# Mutating a nanobody against a DsrE family protein

A phenylalanine on a helix of the target, a DsrE family protein, marks the site where this nanobody is modelled to bind. The site also includes hydrophobic side chains from helices, strands and loops, along with exposed backbone and acidic residues.

Target sequence: MKDSILFLINSQPASPNAARAFESALTLRADGHPITLFLLQDAVLTGLKGEGSQAGMLMGHIQCKGISVYALGEDLAMRGFTQTNLRDGICIADYAQMVDLFETHTRVIGAL

Starting nanobody: EVQLVESGGGLVQAGGSLRLSCVASGITLDDSPNAWYRQPPGNERDWVATIFLSLTFYADSVKGRFTVSRDNAKNTLYLQMNSLEPEDTATYYCWDHSNRIWGQGTLVTVSS

The predicted pose of the binder on its target:
Amino acid sequence: MKDSILFLINSQPASPNAARAFESALTLRADGHPITLFLLQDAVLTGLKGEGSQAGMLMGHIQCKGISVYALGEDLAMRGFTQTNLRDGICIADYAQMVDLFETHTRVIGAL
Amino acid sequence: EVQLVESGGGLVQAGGSLRLSCVASGITLDDSPNAWYRQPPGNERDWVATIFLSLTFYADSVKGRFTVSRDNAKNTLYLQMNSLEPEDTATYYCWDHSNRIWGQGTLVTVSS
């Protein structure tokens, strides 16, 4: 059984680390790993509608491949954003839900 | 054998402080999410705090009062608990995600 992998992403969208992490997630998903992305800190900006960075442009591919995407609600709210600003299909989550994801994934990769 | 051993629990008055330790043997804590959970008498085990690399996360009920840290040289996870309240009374457990192992627990009793 392949590892389920949770990516914790905290890099702002223009960071090369963000794009690299998203590309790795796509590769591992193609290899058959269940993949989840959790966006926190500046990485929550990657989930906004119309984000023009390479990581933001990869988000559509991420969602099409069945990768679940969460954004930390506290970090969105602190930056002035709500669910209406996020791409459809990205879920707002709190810290308790993030910890539940730690428990349901066999590997955690981050912070990227 | 992989083992996590908690210590530092005891009886303390409300408003007091305690520092819990969790010493790991047979594994290295530096790349794994590590957490503190607590089980109040007669209740379910609740998440308290998590440390992963440079990131720390806290349950709302302890935020601002508790601090999780890790000393990689000593292979030890810590929980500094300040401004303790009777509601903090519980058995505290440490958790290592990579090996899916719990410690045996250390009892903290906070008297009013």

All structures and changes in binding described here come from computational prediction, with nothing measured at the bench.

In the starting complex, the binder's Thr50 and His97 lie against that phenylalanine, Phe102. From the binder's second complementarity-determining region (CDR2), Phe52 rests on the target's strands, while Phe57 meets target Leu40, Tyr95 and Met98. In the binder's framework, Trp47 covers target Tyr95 and Val99, Tyr37 hydrogen-bonds to target Glu103, and Lys63 forms a salt bridge with target Glu74.

Each variant is built from and compared with the reference, the best design so far, which is initially the starting nanobody. Mutated residues always belong to the binder, and the partners they touch belong to the target.

1. Leu53→Trp + His97→Val. Leu53 in CDR2 only grazes Gly110 and Ala111. His97 in CDR3 hydrogen-bonds to the backbone of Phe102 and His105 and lies against Phe102, Thr106 and Arg107. Predicted affinity falls sharply, and no reliable binding pose emerges. Valine's side chain cannot form hydrogen bonds, which is a plausible cause, although the bulky tryptophan may also interfere.

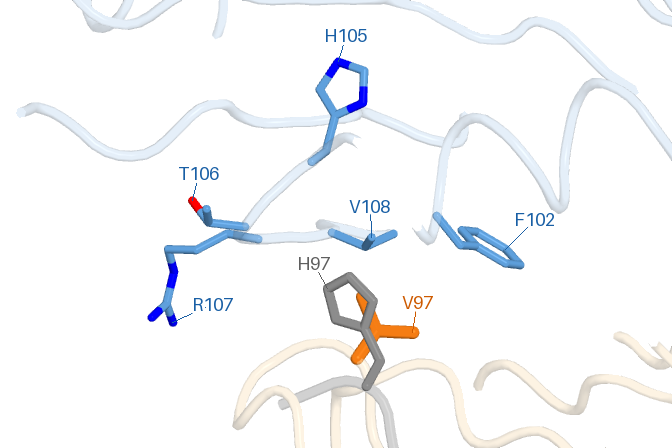
His97→Val near target Phe102, His105 and Arg107, with the old side chain in gray, the new one in orange and target residues in blue. Dashes in these pictures mark polar contacts in a single prediction; only those that persist from model to model count as bonds in the text.

2. Leu53→Ala + Phe57→His + Arg100→Ser. Phe57 sits against Leu40, Tyr95 and Met98, whereas Leu53 skims Gly110 and Ala111, and Arg100 in CDR3 skims Glu103, His105 and Thr106. The combination is predicted to be strongly deleterious. The binder cannot be placed with confidence, perhaps because polar histidine suits a largely hydrophobic patch poorly.

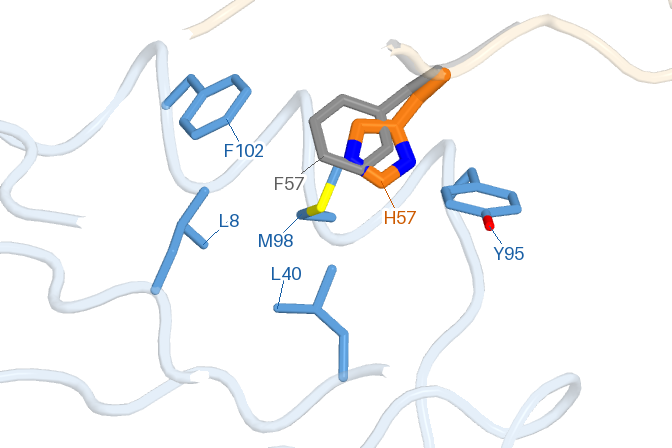
Phe57→His, overlaid on the reference pose, near target Leu40, Tyr95 and Met98.

3. Thr50→Asn + Phe57→Val. Within CDR2, Thr50 touches Phe102, and Phe57 spans the space between Leu40 in a loop and the helical Tyr95 and Met98. These mutations are predicted to weaken binding greatly, leaving the pose uncertain. Valine may be too short to cover that patch, and asparagine would put a polar amide beside an aromatic ring.

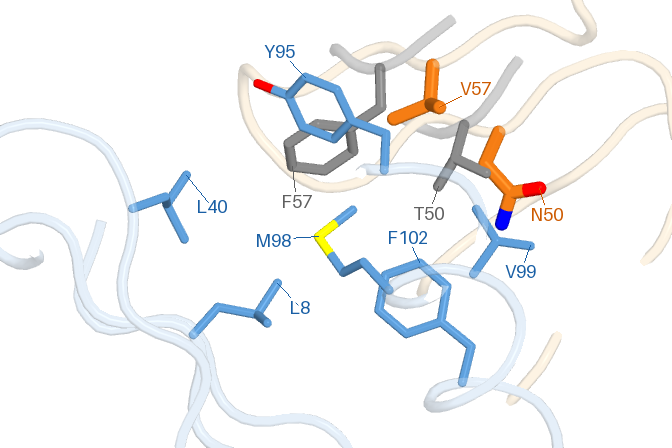
Thr50→Asn + Phe57→Val near target Leu40, Tyr95, Met98 and Phe102.

4. Pro33→Ala + Thr50→Met + Leu53→Ile. Pro33 in CDR1 contacts Val108, Thr50 contacts Phe102, and Leu53 brushes Gly110 and Ala111. Predicted affinity increases, and this variant becomes the reference. Met50 reaches both Val99 and Phe102, Ala33 now meets Phe102, and Ile53 stays peripheral. The binder's Phe52 also trades Ile109 for Phe102. A fuller hydrophobic enclosure of Phe102 is the likely benefit, though no single mutation can take the credit.

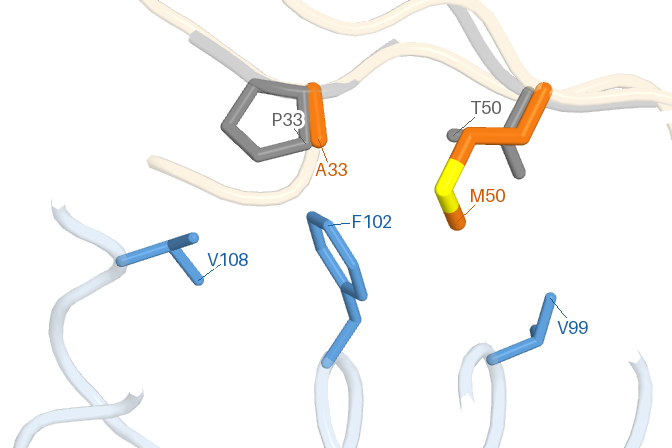
Pro33→Ala + Thr50→Met beside target Val99, Phe102 and Val108.

5. Ala33→Val + Met50→Thr. Both outgoing residues touch Phe102, and Met50 also touches Val99. The pair is predicted to diminish binding, so the reference stands. Val33 adds Val108, and other small contacts appear along CDR2. However, Thr50 falls short of Val99, the binder's Phe52 leaves Phe102, and its Trp95 leaves Glu103. Packing against the helix seems to matter more than the contacts gained elsewhere.

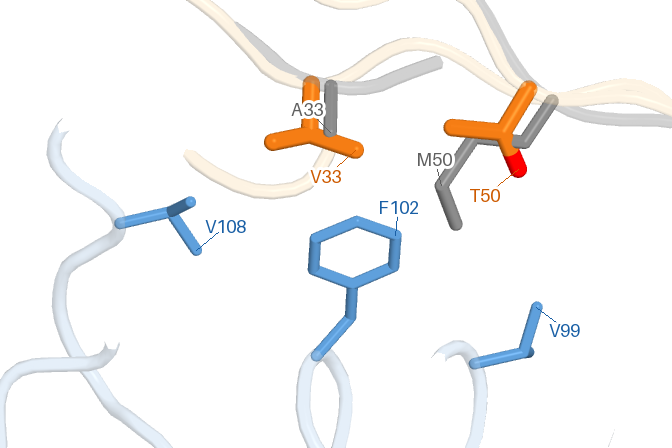
Ala33→Val + Met50→Thr beside target Val99, Phe102 and Val108.

6. Phe52→Tyr + Tyr58→His. Phe52 nestles among Leu8, Phe102, Val108 and Gly110, while Tyr58, also in CDR2, hardly reaches Tyr95. Predicted affinity decreases. Tyr52 keeps the same partners and adds a hydrogen bond to the Gly110 backbone, and His58 remains marginal, so the contacts do not explain the loss. One possibility is that burying a hydroxyl costs more than its new bond repays.

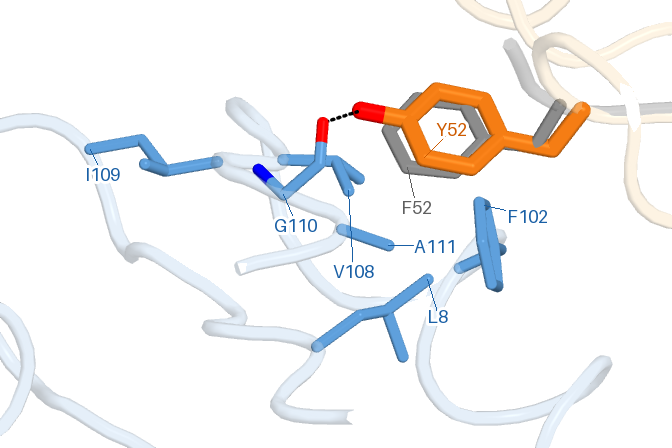
Phe52→Tyr among target Leu8, Phe102, Val108 and Gly110.

7. Met50→Phe + Phe52→Leu. Met50 covers Val99 and Phe102, and Phe52 links Phe102 with the strand residues Leu8, Val108 and Gly110. Here predicted affinity falls steeply. Phe50 retains only Phe102, Leu52 retains only Gly110, and the binder's Trp95 loses Glu103. Both replacements are hydrophobic, which suggests that shape matters too: leucine lacks a broad, flat ring, and phenylalanine cannot flex as methionine does.

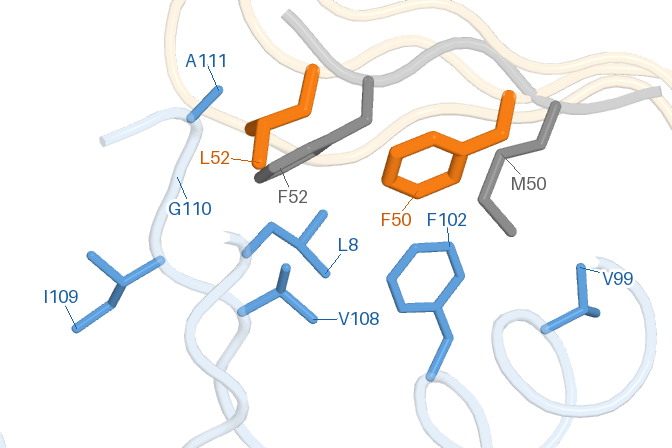
Met50→Phe + Phe52→Leu near target Leu8, Val99, Phe102 and Gly110.

8. Phe57→Tyr + Tyr58→Lys. Phe57 rests on Leu40, Tyr95 and Met98, with Tyr58 at the fringe of Tyr95. This variant is predicted to weaken binding substantially. Tyr57 keeps Tyr95 and Met98 but loses Leu40, and Lys58 finds no lasting partner. The added hydroxyl may fit poorly near Leu40, although removing the ring at position 58 could also contribute.

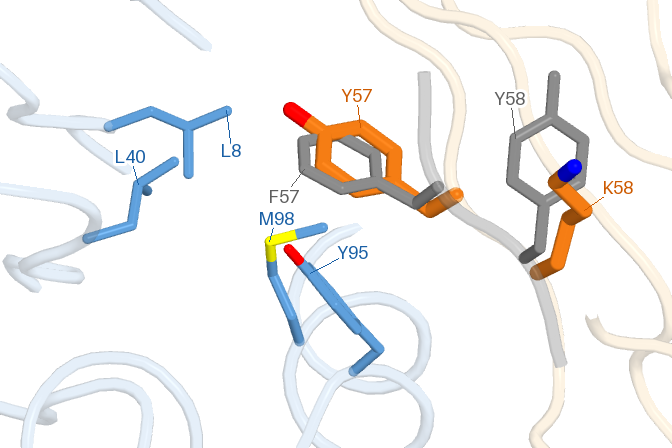
Phe57→Tyr + Tyr58→Lys near target Leu40, Tyr95 and Met98.

9. Phe52→Pro + Tyr58→Phe. Phe52 engages Leu8, Phe102, Val108 and Gly110, whereas Tyr58 makes only glancing contact with Tyr95. Predicted affinity decreases greatly, and the complex has no dependable pose. Proline is the likelier cause, since it removes the aromatic ring and constrains the backbone, while position 58 merely loses a hydroxyl.

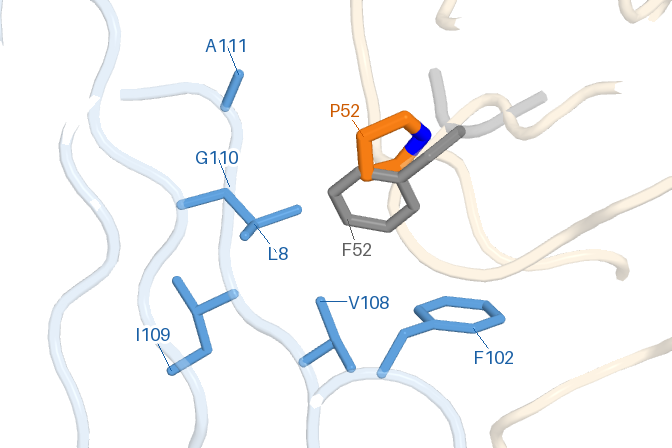
Phe52→Pro among target Leu8, Phe102, Val108 and Gly110.

10. Phe52→Leu + Leu55→Phe. Phe52 occupies the patch around Leu8 and Val108, and its CDR2 neighbour Leu55 lightly brushes Asn10, Leu40, Gln41 and Ala111. The swap is predicted to be highly deleterious, with no convincing placement of the binder. A ring at position 55 apparently cannot make up for one removed from position 52.

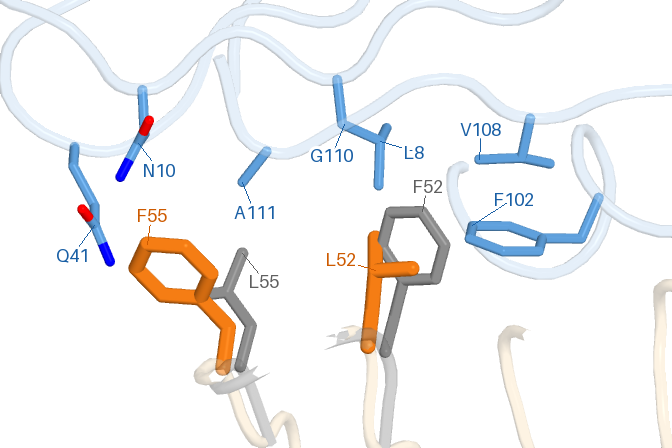
Phe52→Leu + Leu55→Phe near target Leu8, Asn10, Gln41 and Val108.

11. Phe52→Tyr + Phe57→Leu. Phe52 contacts Leu8, Phe102, Val108 and Gly110, and Phe57 contacts Leu40, Tyr95 and Met98. Changing both is predicted to diminish binding severely. Tyr52 holds only Phe102 and Val108, Leu57 holds only Met98, and the salt bridge from binder Lys63 to Glu74 disappears. Such widespread losses suggest that the whole binder sits differently.

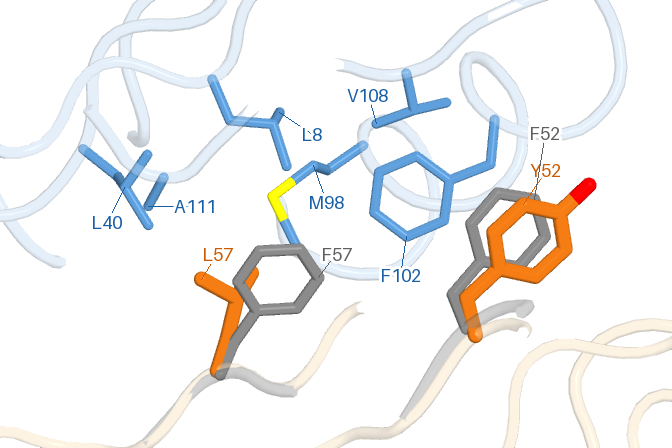
Phe52→Tyr + Phe57→Leu, with the old binder overlaid on the new pose, near target Met98, Phe102 and Val108.

12. Met50→Ala + Phe52→Tyr + Arg100→Thr. Met50 touches Val99 and Phe102, Phe52 touches Phe102 and the strands, and in this reference Arg100 hydrogen-bonds to the backbone of Glu103 and His105. Predicted affinity falls by a wide margin. Tyr52 keeps its packing and bonds to the backbone of Val108 and Gly110, but Ala50 scarcely reaches Val99 and Thr100 has no stable contact. The new hydrogen bonds probably cannot offset the lost grip on the helix.

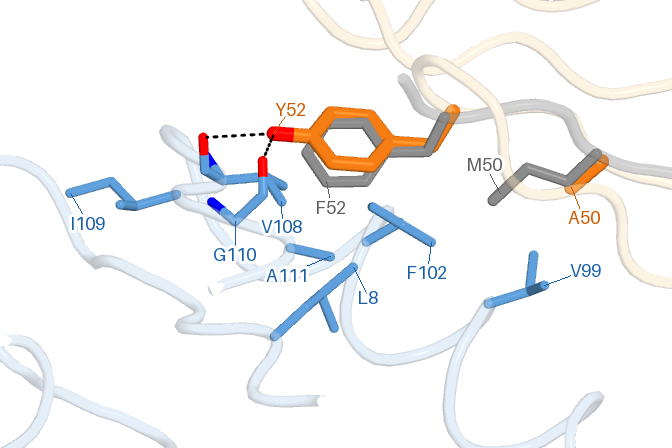
Met50→Ala + Phe52→Tyr near target Val99, Phe102, Val108 and Gly110.

13. Phe52→Leu + Ile53→Met + Phe57→Arg. Phe52 lies against Phe102 and the strands, Ile53 grazes Gly110, and Phe57 covers Leu40, Tyr95 and Met98. Together these are predicted to weaken binding drastically, and no trustworthy pose results. Removing both rings while bringing a charge to a hydrophobic surface is a likely explanation.

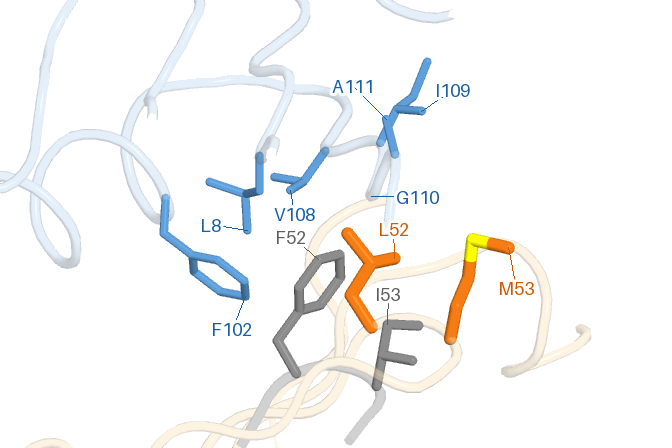
Phe52→Leu + Ile53→Met near target Leu8, Phe102, Val108 and Gly110.

14. Phe52→Tyr + Trp95→Asn + His97→Ser. Phe52 sits among Leu8, Phe102, Val108 and Gly110. In CDR3, Trp95 leans on Glu103, and His97 bonds to the backbone of Phe102 and His105. The set is predicted to be deleterious. Tyr52 again bonds to the Gly110 backbone, but Asn95 and Ser97 hardly reach the target, and binder Tyr37 loses its hydrogen bond to Glu103. The smaller CDR3 residues seem too short to hold this edge of the site.

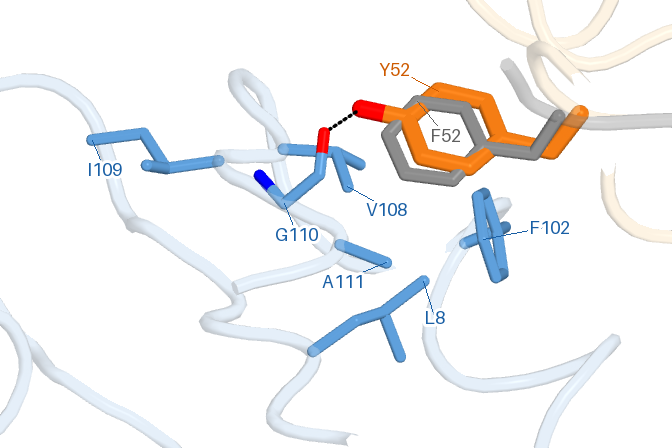
Phe52→Tyr beside target Leu8, Phe102, Val108 and Gly110.

15. Phe57→Met + His97→Gln. Phe57 meets Leu40, Tyr95 and Met98, while His97 makes its backbone bonds and touches Phe102, Thr106 and Arg107. Predicted affinity rises, and both mutations enter the reference. Gln97 preserves the bonds to Phe102 and His105, and Met57 exchanges Leu40 for Phe102. The binder's Tyr37, Phe52 and Ile53 gain packing against Glu103, Leu112 and Gly110, respectively. Flexible side chains that retain the original polar and hydrophobic roles may let the interface settle more closely.

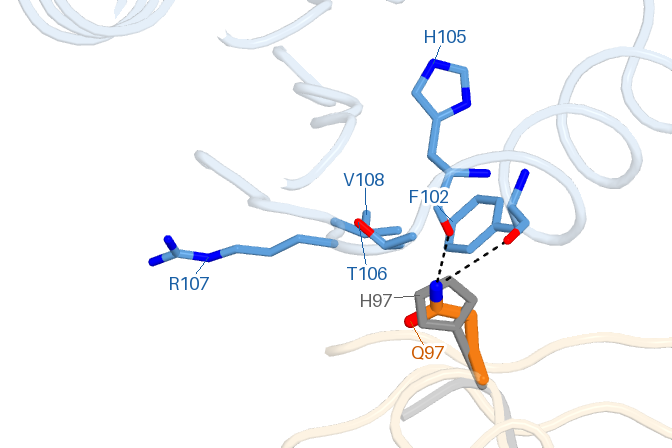
His97→Gln near target Phe102, His105, Thr106 and Arg107.

16. Phe52→Gly + Trp95→Glu + Gln97→Phe. Phe52 now touches Leu112 as well as Phe102 and the strands, Trp95 touches Phe102 and Glu103, and Gln97 bonds to the backbone of Phe102 and His105. Predicted affinity decreases sharply, and the pose is unresolved. Any of the mutations could be responsible: glycine removes a ring, glutamate would approach the like-charged Glu103, and phenylalanine cannot replace the amide's hydrogen bonds.

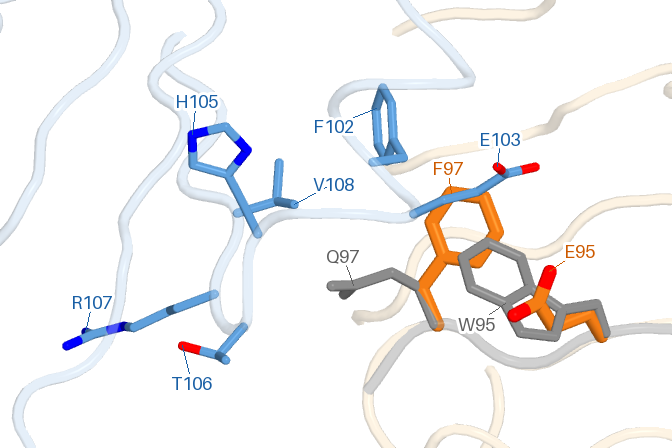
Trp95→Glu + Gln97→Phe, overlaid on the reference pose, near target Phe102, Glu103 and His105.

17. Met57→Phe + Arg100→Asn. Met57 contacts Tyr95, Met98 and Phe102, and Arg100 bonds to the backbone of Glu103 and His105. This variant is predicted to strengthen binding and becomes the reference. Phe57 reaches Leu8, Leu40, Tyr95 and Met98, while Asn100 has no persistent partner. The binder's Trp47, Phe52 and Leu55 lose Ala96, Leu112 and Leu40, respectively. The ring's fit may outweigh these losses, but its effect cannot be separated from that of removing arginine.

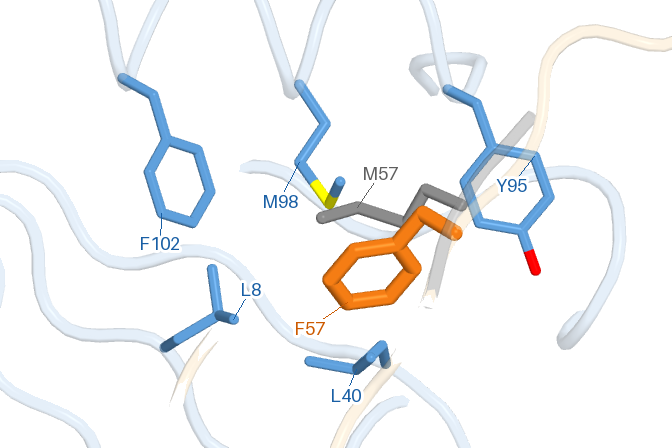
Met57→Phe among target Leu8, Leu40, Tyr95 and Met98.

18. Gln97→Asn + Asn100→Arg. Gln97 bonds to the backbone of Phe102 and His105 and rests against Phe102 and Val108, whereas Asn100 has no regular contact. The pair is predicted to diminish binding greatly, and the reference is kept. Arg100 regains its backbone bonds, but Asn97 loses those of glutamine, and binder Trp95 loses Phe102 and Glu103. Since earlier references carry Arg100, the likelier problem is that asparagine is one methylene too short at position 97.

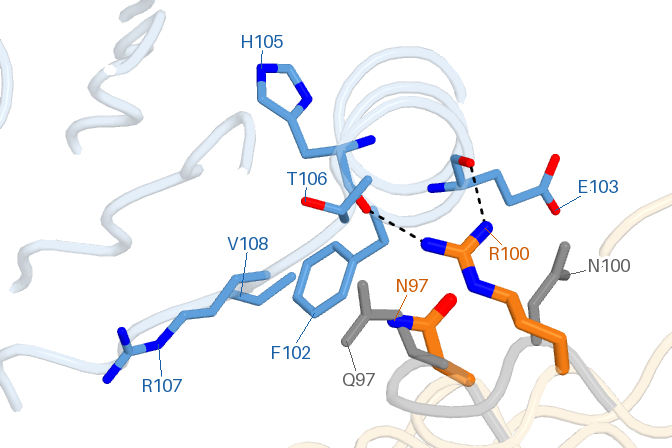
Gln97→Asn + Asn100→Arg near target Phe102, Glu103 and His105.

The best design overall is variant 17, whose predicted affinity is far above that of the starting nanobody and whose interface is modelled with confidence. It carries Pro33→Ala + Thr50→Met + Leu53→Ile + His97→Gln + Arg100→Asn.

Final sequence: EVQLVESGGGLVQAGGSLRLSCVASGITLDDSANAWYRQPPGNERDWVAMIFISLTFYADSVKGRFTVSRDNAKNTLYLQMNSLEPEDTATYYCWDQSNNIWGQGTLVTVSS

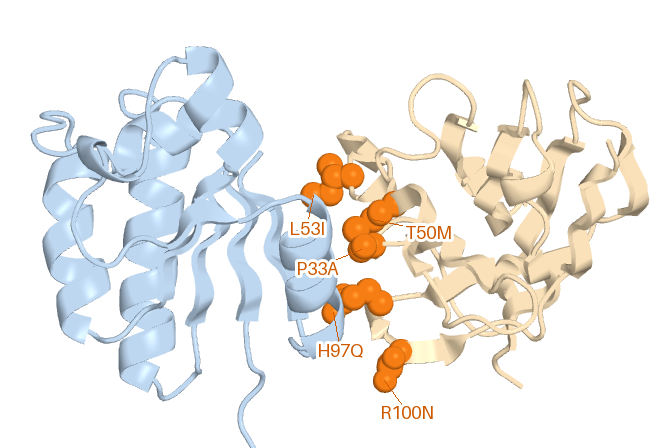
The whole final complex, with the target in pale blue, the binder in pale orange and side chains that differ from the start as orange spheres.

The predictions favor a binder that surrounds target Phe102, as Ala33, Met50, Phe52, Trp95 and Gln97 do here. A small residue at binder position 33 pairs well with a long, flexible hydrophobic one at 50 that also reaches target Val99. Phenylalanine is preferred at 52: every variant replacing it has lower predicted affinity, even when tyrosine adds hydrogen bonds, although each also carries other mutations. Position 57 suits phenylalanine or methionine against target Tyr95 and Met98.

At the polar edge, the predictions favor a residue at binder position 97 that can hydrogen-bond to the backbone of target Phe102 and His105, as glutamine and histidine do. The best design also keeps Trp95 and Tyr37 against target Glu103, Trp47 against target Tyr95 and Val99, and Lys63 paired with target Glu74, though these framework positions are never varied. Contacts from binder position 100 appear dispensable. The predictions argue against shrinking the side chains at 50, 52, 95 or 97, placing polar or charged groups at 57, and giving up hydrophobic packing for an extra hydrogen bond.